The target was a DUF493 domain-containing protein from Helicobacter.

Target sequence: MQTLEGKPQIDYPTQWEYRLIGSQREALLALIEEVIEHPSVIKDGQQSSGGKFVSVIVQTLVQDEAERDRIFMRFKQSSVVNLVL

Starting antibody Fv, with heavy and light chains each numbered sequentially: VH: QVQLQQSGSEMARPGASVKLPCKASGDTFTRYLIHWVKQRHGHGPEWIGNIDPKNGNTNYAEKFKNKVTLTVDRSSRTVYMHLSRLTSEDSAVYYCTRQEYFEFGSYWGQGTSLTVSS VL: DILMTQTPLSLPVSLGDQASISCRSSQNIVSRYYISSLEWYLQRPGQSPKLLIYKKSRRASGVPDRFSGSGSGTDFTLKISRVEAEDLGIYYCFQNNPVINTFGGGTKLEIK

All structures and effects described here were computed with a structural model and remain unverified by experiment.

Round 1 combined heavy Y32V in CDR-H1, heavy F102H in CDR-H3 and light Y33I in CDR-L1. Heavy Y32 had rested on target P13, heavy F102 had grazed target E37, H38 and P39, and light Y33 had formed a backbone hydrogen bond with target I42. With these substitutions, predicted binding weakened, and the starting design remained the incumbent. The model could not place the variant reliably, and no single substitution could be blamed.

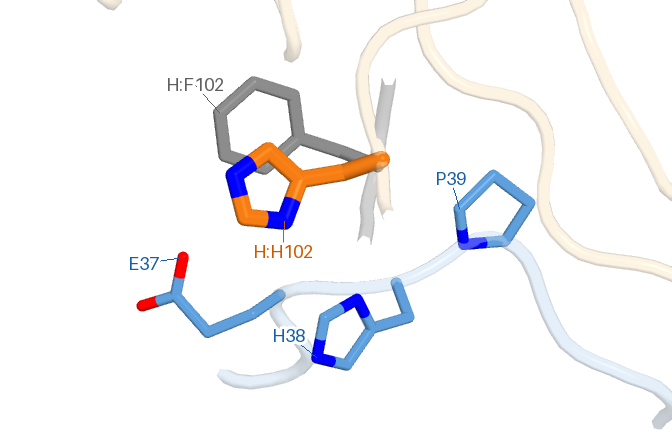
Heavy F102H beside target E37, H38 and P39, with the old side chain in gray, the new one in orange and target residues in blue. Dashes in these pictures mark polar contacts in a single prediction; the text counts only contacts that most of the models share.

Round 2 tested light I35L in CDR-L1, where isoleucine had packed against target I32, E33, S40 and I42 and paired with the S40 backbone. The variant outperformed the incumbent in predicted binding and replaced it. Leucine kept the backbone bond and lay against target E33 and I36, while light K55 gained a salt bridge with target E37. Moving the side-chain branch away from the backbone may have let the loop settle more favorably.

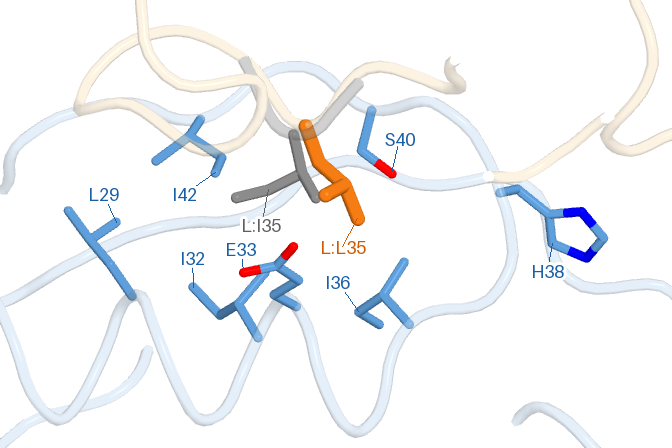
Light I35L among target I32, E33, I36, S40 and I42.

Round 3 introduced light N96R in CDR-L3, where asparagine had only brushed target P39. Set against the incumbent, its modelled binding was superior, and it was carried forward. Arginine packed against P39, suggesting that the benefit came from its longer reach, since no salt bridge appeared.

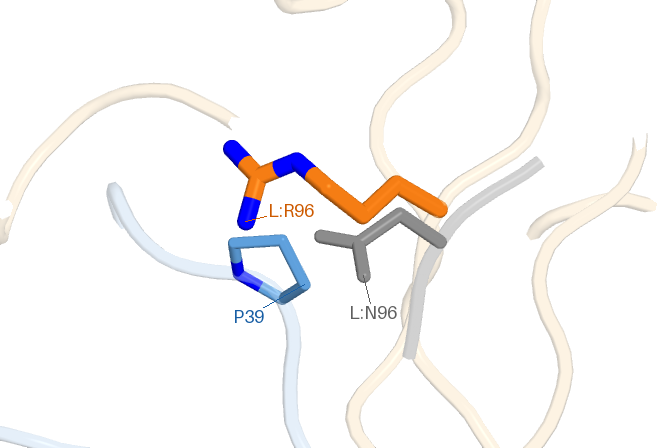
Light N96R beside target P39.

Round 4 made light R58S in CDR-L2, at an arginine that had formed a salt bridge with target E37. Predicted affinity worsened sharply, and the substitution was discarded. No dependable pose emerged. Serine is short and uncharged, so loss of the charge pair was the likely cause.

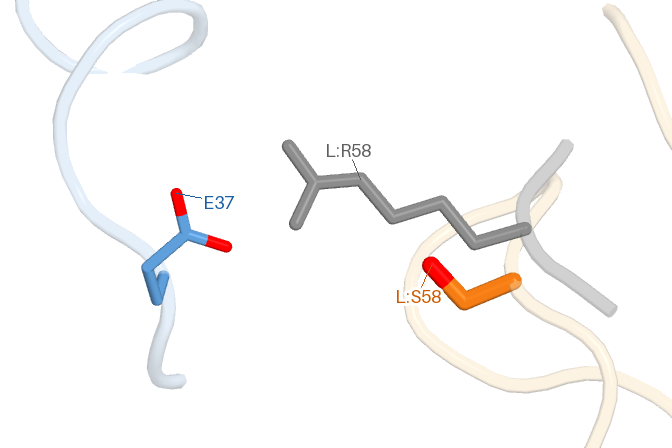
Light R58S near target E37, with the variant laid onto the earlier design's pose.

Round 5 paired heavy F102K with light S37L in CDR-L1. The phenylalanine had rested on target H38, and the serine had scarcely reached target P39. The pair was predicted to be affinity-enhancing and became the incumbent. Heavy K102 only skimmed H38, whereas light L37 covered both H38 and P39. Light Y34 also gained packing with target V41, and light K55 a hydrogen bond to the target E34 backbone. Better nonpolar coverage of this target loop was a plausible reason, although neither substitution was tested alone.

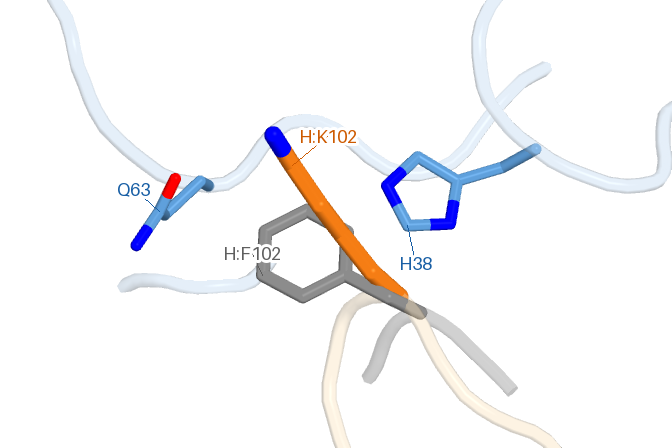
Heavy F102K near target H38 and Q63.

Round 6 tested light L35T, at the leucine that lay against target E33 and I36 and paired with the S40 backbone. In silico, affinity fell steeply, and leucine was retained. Threonine kept the backbone pairing, added a hydrogen bond to the S40 backbone and packed against target I42, but lost the E33 and I36 contacts. The polar bond apparently could not compensate for lost hydrophobic packing on the target helix and adjoining loop.

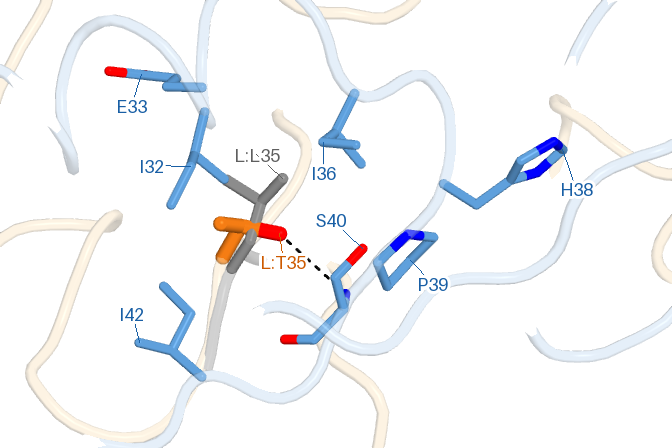
Light L35T among target E33, I36, S40 and I42.

Round 7 combined heavy K102R, at a lysine in marginal contact with target H38, with light L35N at the same leucine. Predicted binding weakened greatly, and neither was kept. Heavy R102 merely grazed target E37 and H38. Light N35 hydrogen-bonded to target S40 and packed against I32 and I42 in place of E33 and I36, while light V30 lost contact with target L29. The result resembled round 6 and again suggested that polar residues suited light 35 poorly, though the arginine may have contributed.

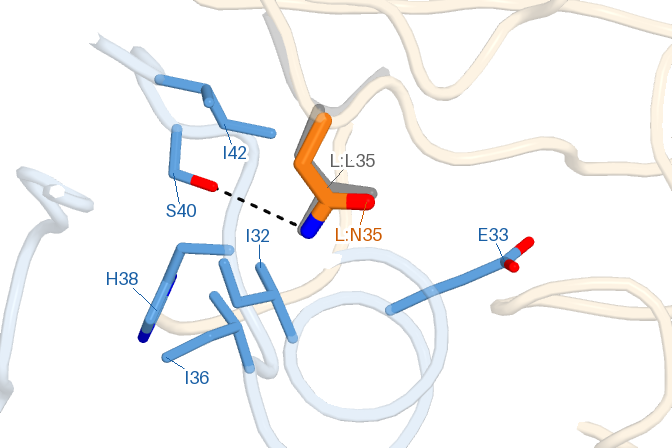
Light L35N among target I32, E33, I36, S40 and I42.

Round 8 made heavy Y101W in CDR-H3. The tyrosine had packed against target H38, L61, V62, Q63 and E67, with hydrogen bonds to H38, Q63 and E67. The variant roughly matched the incumbent in predicted binding and was not adopted. Tryptophan kept a backbone hydrogen bond to H38 and lay against target P13 and Q63. A large aromatic ring thus seemed sufficient without the tyrosine's other polar bonds.

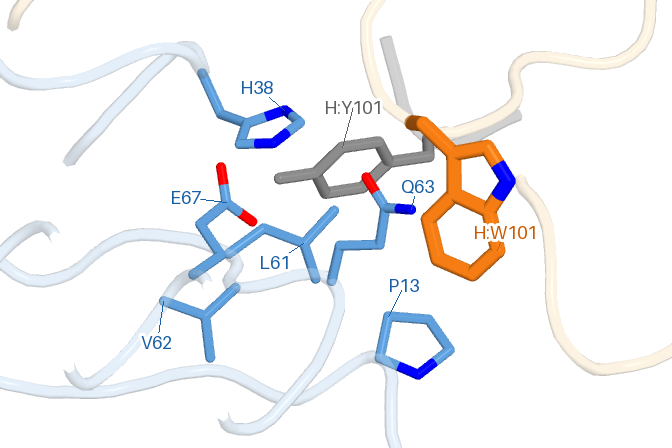
Heavy Y101W near target P13, H38, L61, Q63 and E67.

Round 9 tested heavy R31D in CDR-H1, where arginine had lightly touched target Y12 and P13. Modelled binding was indistinguishable from that of the incumbent, which stayed. Aspartate made no persistent contact. Tolerance of a charge reversal suggested that this position contributed little.

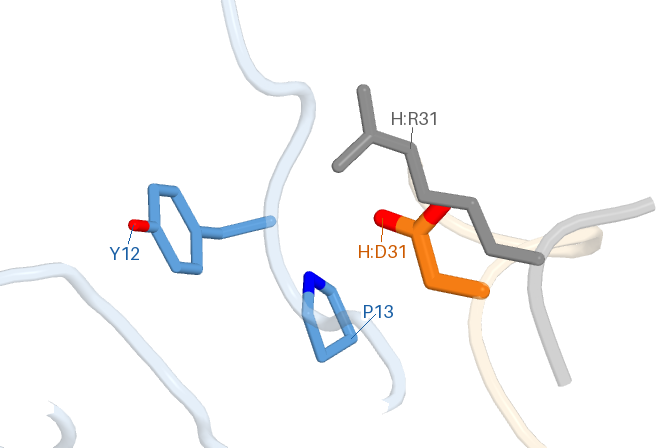
Heavy R31D near target Y12 and P13.

Round 10 introduced light R58K at the arginine paired with target E37. Predicted affinity was maintained, and the incumbent kept its arginine. Lysine preserved the salt bridge. Together with round 4, this implied that a long, positively charged side chain mattered more than the guanidinium group itself.

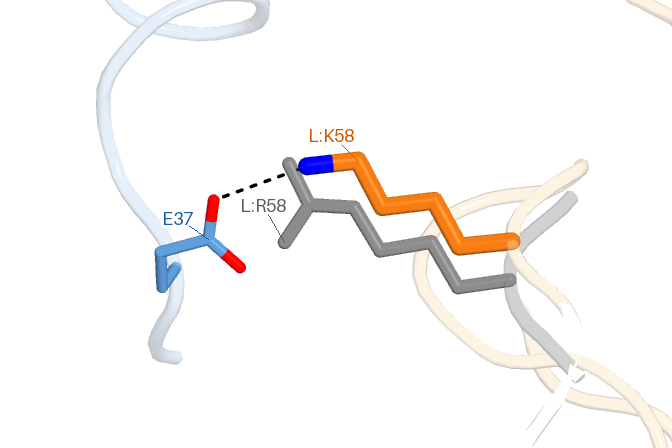
Light R58K beside target E37.

Round 11 made light V30S in CDR-L1, where valine had packed against L29 and E33 of the target helix. The substitution was predicted to be affinity-reducing and was dropped. Serine retained only slight contact with E33, and light R32 came close to the like-charged target R25. New contacts from heavy Y32 to target P13 and from light K55 to the E33 backbone evidently did not offset this. Loss of nonpolar contact with the helix was the likeliest explanation.

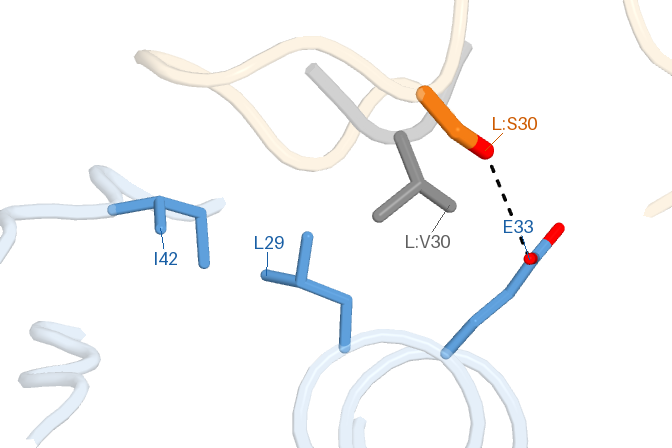
Light V30S near target L29 and E33.

Round 12 combined heavy F104Y in CDR-H3, light Y33S, and light N101S in CDR-L3. Of the old residues, only light Y33 had a steady target contact, its backbone bond with I42. In silico, affinity rose, and the variant became the incumbent. Light S33 kept that bond, heavy Y104 brushed target E37 and H38, and light S101 stayed clear of the target. Heavy R31 gained packing with target P13, and light R32 with target R25 despite their like charges, while heavy Y101 lost contacts with target H38, Q63 and E67. These mixed changes did not clearly explain the gain.

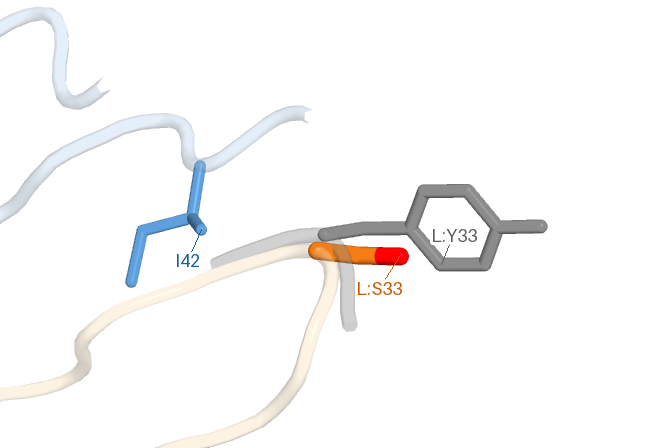
Light Y33S beside target I42.

Round 13 tested light Y34H in CDR-L1, where tyrosine had rested on V41 of the target strand. Predicted binding held steady, and tyrosine was retained. Histidine only skimmed target S40 and I42, while heavy Y101 gained packing and a backbone hydrogen bond with target Q63. Either the V41 contact was dispensable or these gains balanced its loss.

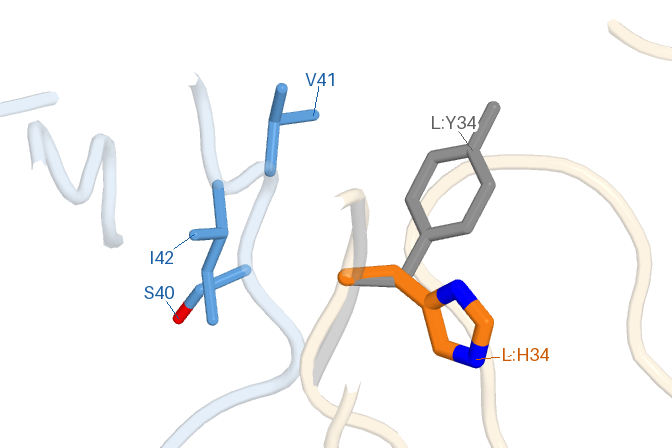
Light Y34H near target S40, V41 and I42.

Round 14 combined heavy Y32A, light V30N, and light K56N in CDR-L2. Heavy Y32 had packed against target P13 and light V30 against target L29 and E33, while light K56 had formed a salt bridge with E33. The variant fell far below the incumbent in predicted binding and was discarded. Heavy A32 and light N56 had no lasting target contact, and light N30 exchanged its packing for a hydrogen bond to E33. The losses of nonpolar surface and a charge pair probably added up, but their shares could not be separated.

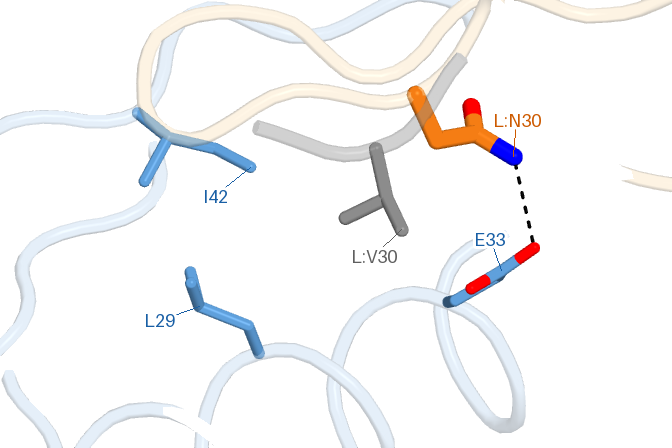
Light V30N near target L29 and E33.

Round 15 made light R32V and L37I in CDR-L1 and light P98I in CDR-L3. The arginine had lain against target R25 and formed a salt bridge with target D44. The leucine had covered target H38 and P39, and the proline target P39, S40 and V41. Modelled binding was inferior, and the incumbent stayed. Light V32 only grazed target I42 and K43, light I37 packed against target E37, H38 and P39, and light I98 kept only V41. The lost salt bridge and narrower contact at light 98 were both plausible causes.

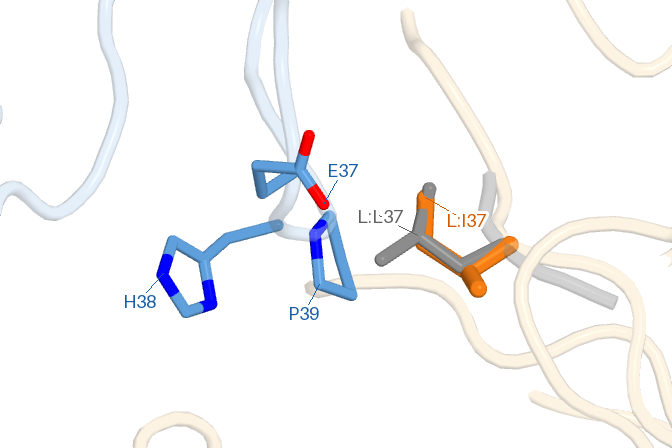
Light L37I beside target E37, H38 and P39.

Round 16 combined heavy Y101R, light R32Y, and light K55A in CDR-L2. Heavy Y101 had packed against target P13, H38 and L61, and light R32 had contacted target R25 and D44. Light K55 had bonded to the backbone of target E34 and I36 and formed a salt bridge with E37. Predicted affinity worsened markedly, and all were rejected. The model found no trustworthy pose, perhaps because an aromatic contact and the charge partners of D44 and E37 were disturbed together.

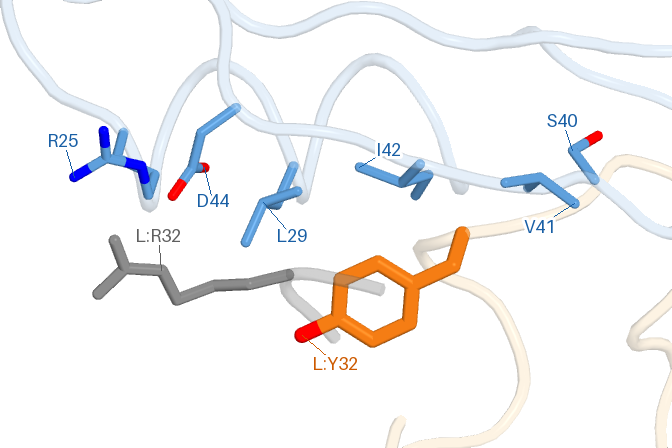
Light R32Y near target R25, I42 and D44, with the variant laid onto the earlier design's pose.

Round 17 introduced light S33Y, L35I and L37T. The serine had paired with the target I42 backbone, light L35 had contacted target E33, I36 and S40, and light L37 had covered target H38 and P39. The set was predicted to be affinity-neutral and was not adopted. These contacts all persisted, with light I35 also reaching target I32 and I42, and heavy Y104 packing against H38. However, light V30 lost target L29, light R32 its packing with target R25, and light K55 its salt bridge with target E37. Gains and losses may have cancelled, so the advantage of leucine at light 35 possibly depended on its surroundings.

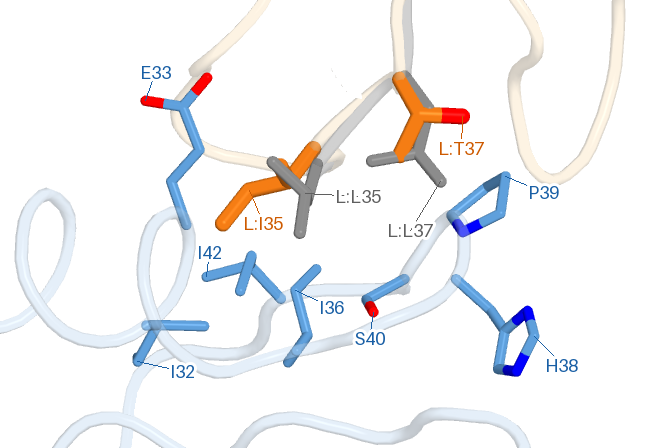
Light L35I and L37T near target E33, I36, H38, P39, S40 and I42.

Round 18 combined light I29Y in CDR-L1 with light L37A and K55L. The isoleucine had brushed target E33, the leucine had covered target H38 and P39, and the lysine had engaged target E34, I36 and E37. In silico, affinity dropped severely, and the incumbent stayed. The variant could not be positioned with confidence. Lost loop packing and the missing lysine charge were likely contributors, although the bulkier tyrosine could also have interfered.

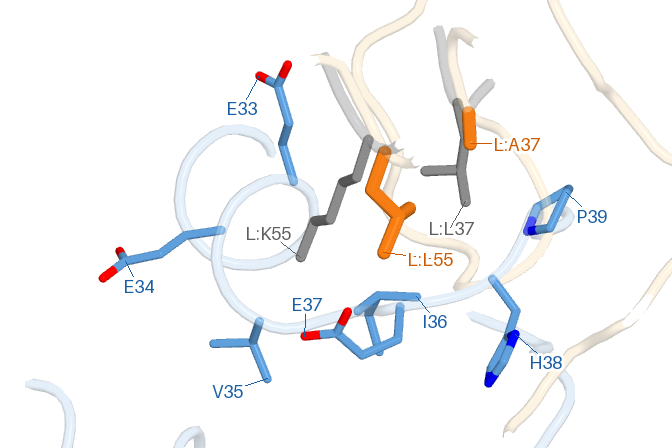
Light K55L and L37A near target E34, I36, E37, H38 and P39, with the variant laid onto the earlier design's pose.

The best design overall came from round 12 and carried heavy F102K and F104Y with light Y33S, I35L, S37L, N96R and N101S. Its predicted binding was far better than that of the starting design, and its interface was modelled with confidence.

Final design: VH: QVQLQQSGSEMARPGASVKLPCKASGDTFTRYLIHWVKQRHGHGPEWIGNIDPKNGNTNYAEKFKNKVTLTVDRSSRTVYMHLSRLTSEDSAVYYCTRQEYKEYGSYWGQGTSLTVSS VL: DILMTQTPLSLPVSLGDQASISCRSSQNIVSRSYLSLLEWYLQRPGQSPKLLIYKKSRRASGVPDRFSGSGSGTDFTLKISRVEAEDLGIYYCFQRNPVISTFGGGTKLEIK

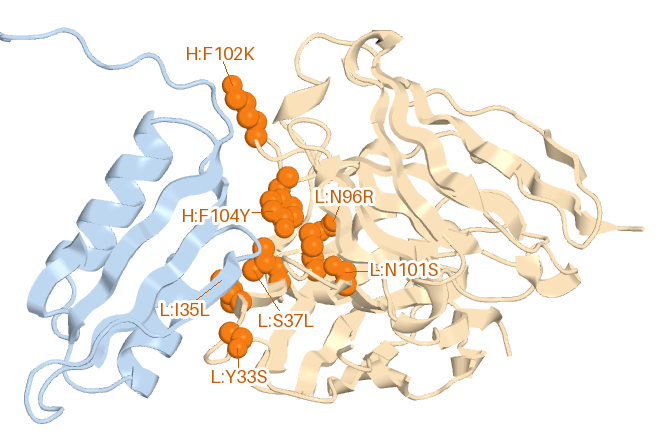
The whole final complex, with the target in pale blue, the binder in pale orange and side chains that differ from the start as orange spheres.

The predictions favored a binder whose light chain followed the target's helix, loop and strand from L29 to D44. Light 30 and 35 favored aliphatic side chains against target L29, E33 and I36, with leucine the best supported at light 35. Light 35 and 33 paired with the backbone of target S40 and I42, and the latter bond accommodated either serine or tyrosine. Around target H38 and P39, the model favored a long side chain at light 96 and, less certainly, leucine or threonine at light 37 and proline at light 98. Heavy 101 accepted either tyrosine or tryptophan, whereas heavy 31 appeared permissive.

The clearest charge preference was for arginine or lysine at light 58, facing target E37. Positive residues at light 55, 56 and 32, facing target E37, E33 and D44 respectively, also appeared useful, although they were only changed alongside other substitutions. The predictions argued against removing these charges and against trading nonpolar packing at light 30 or 35 for small polar side chains, even when new hydrogen bonds formed.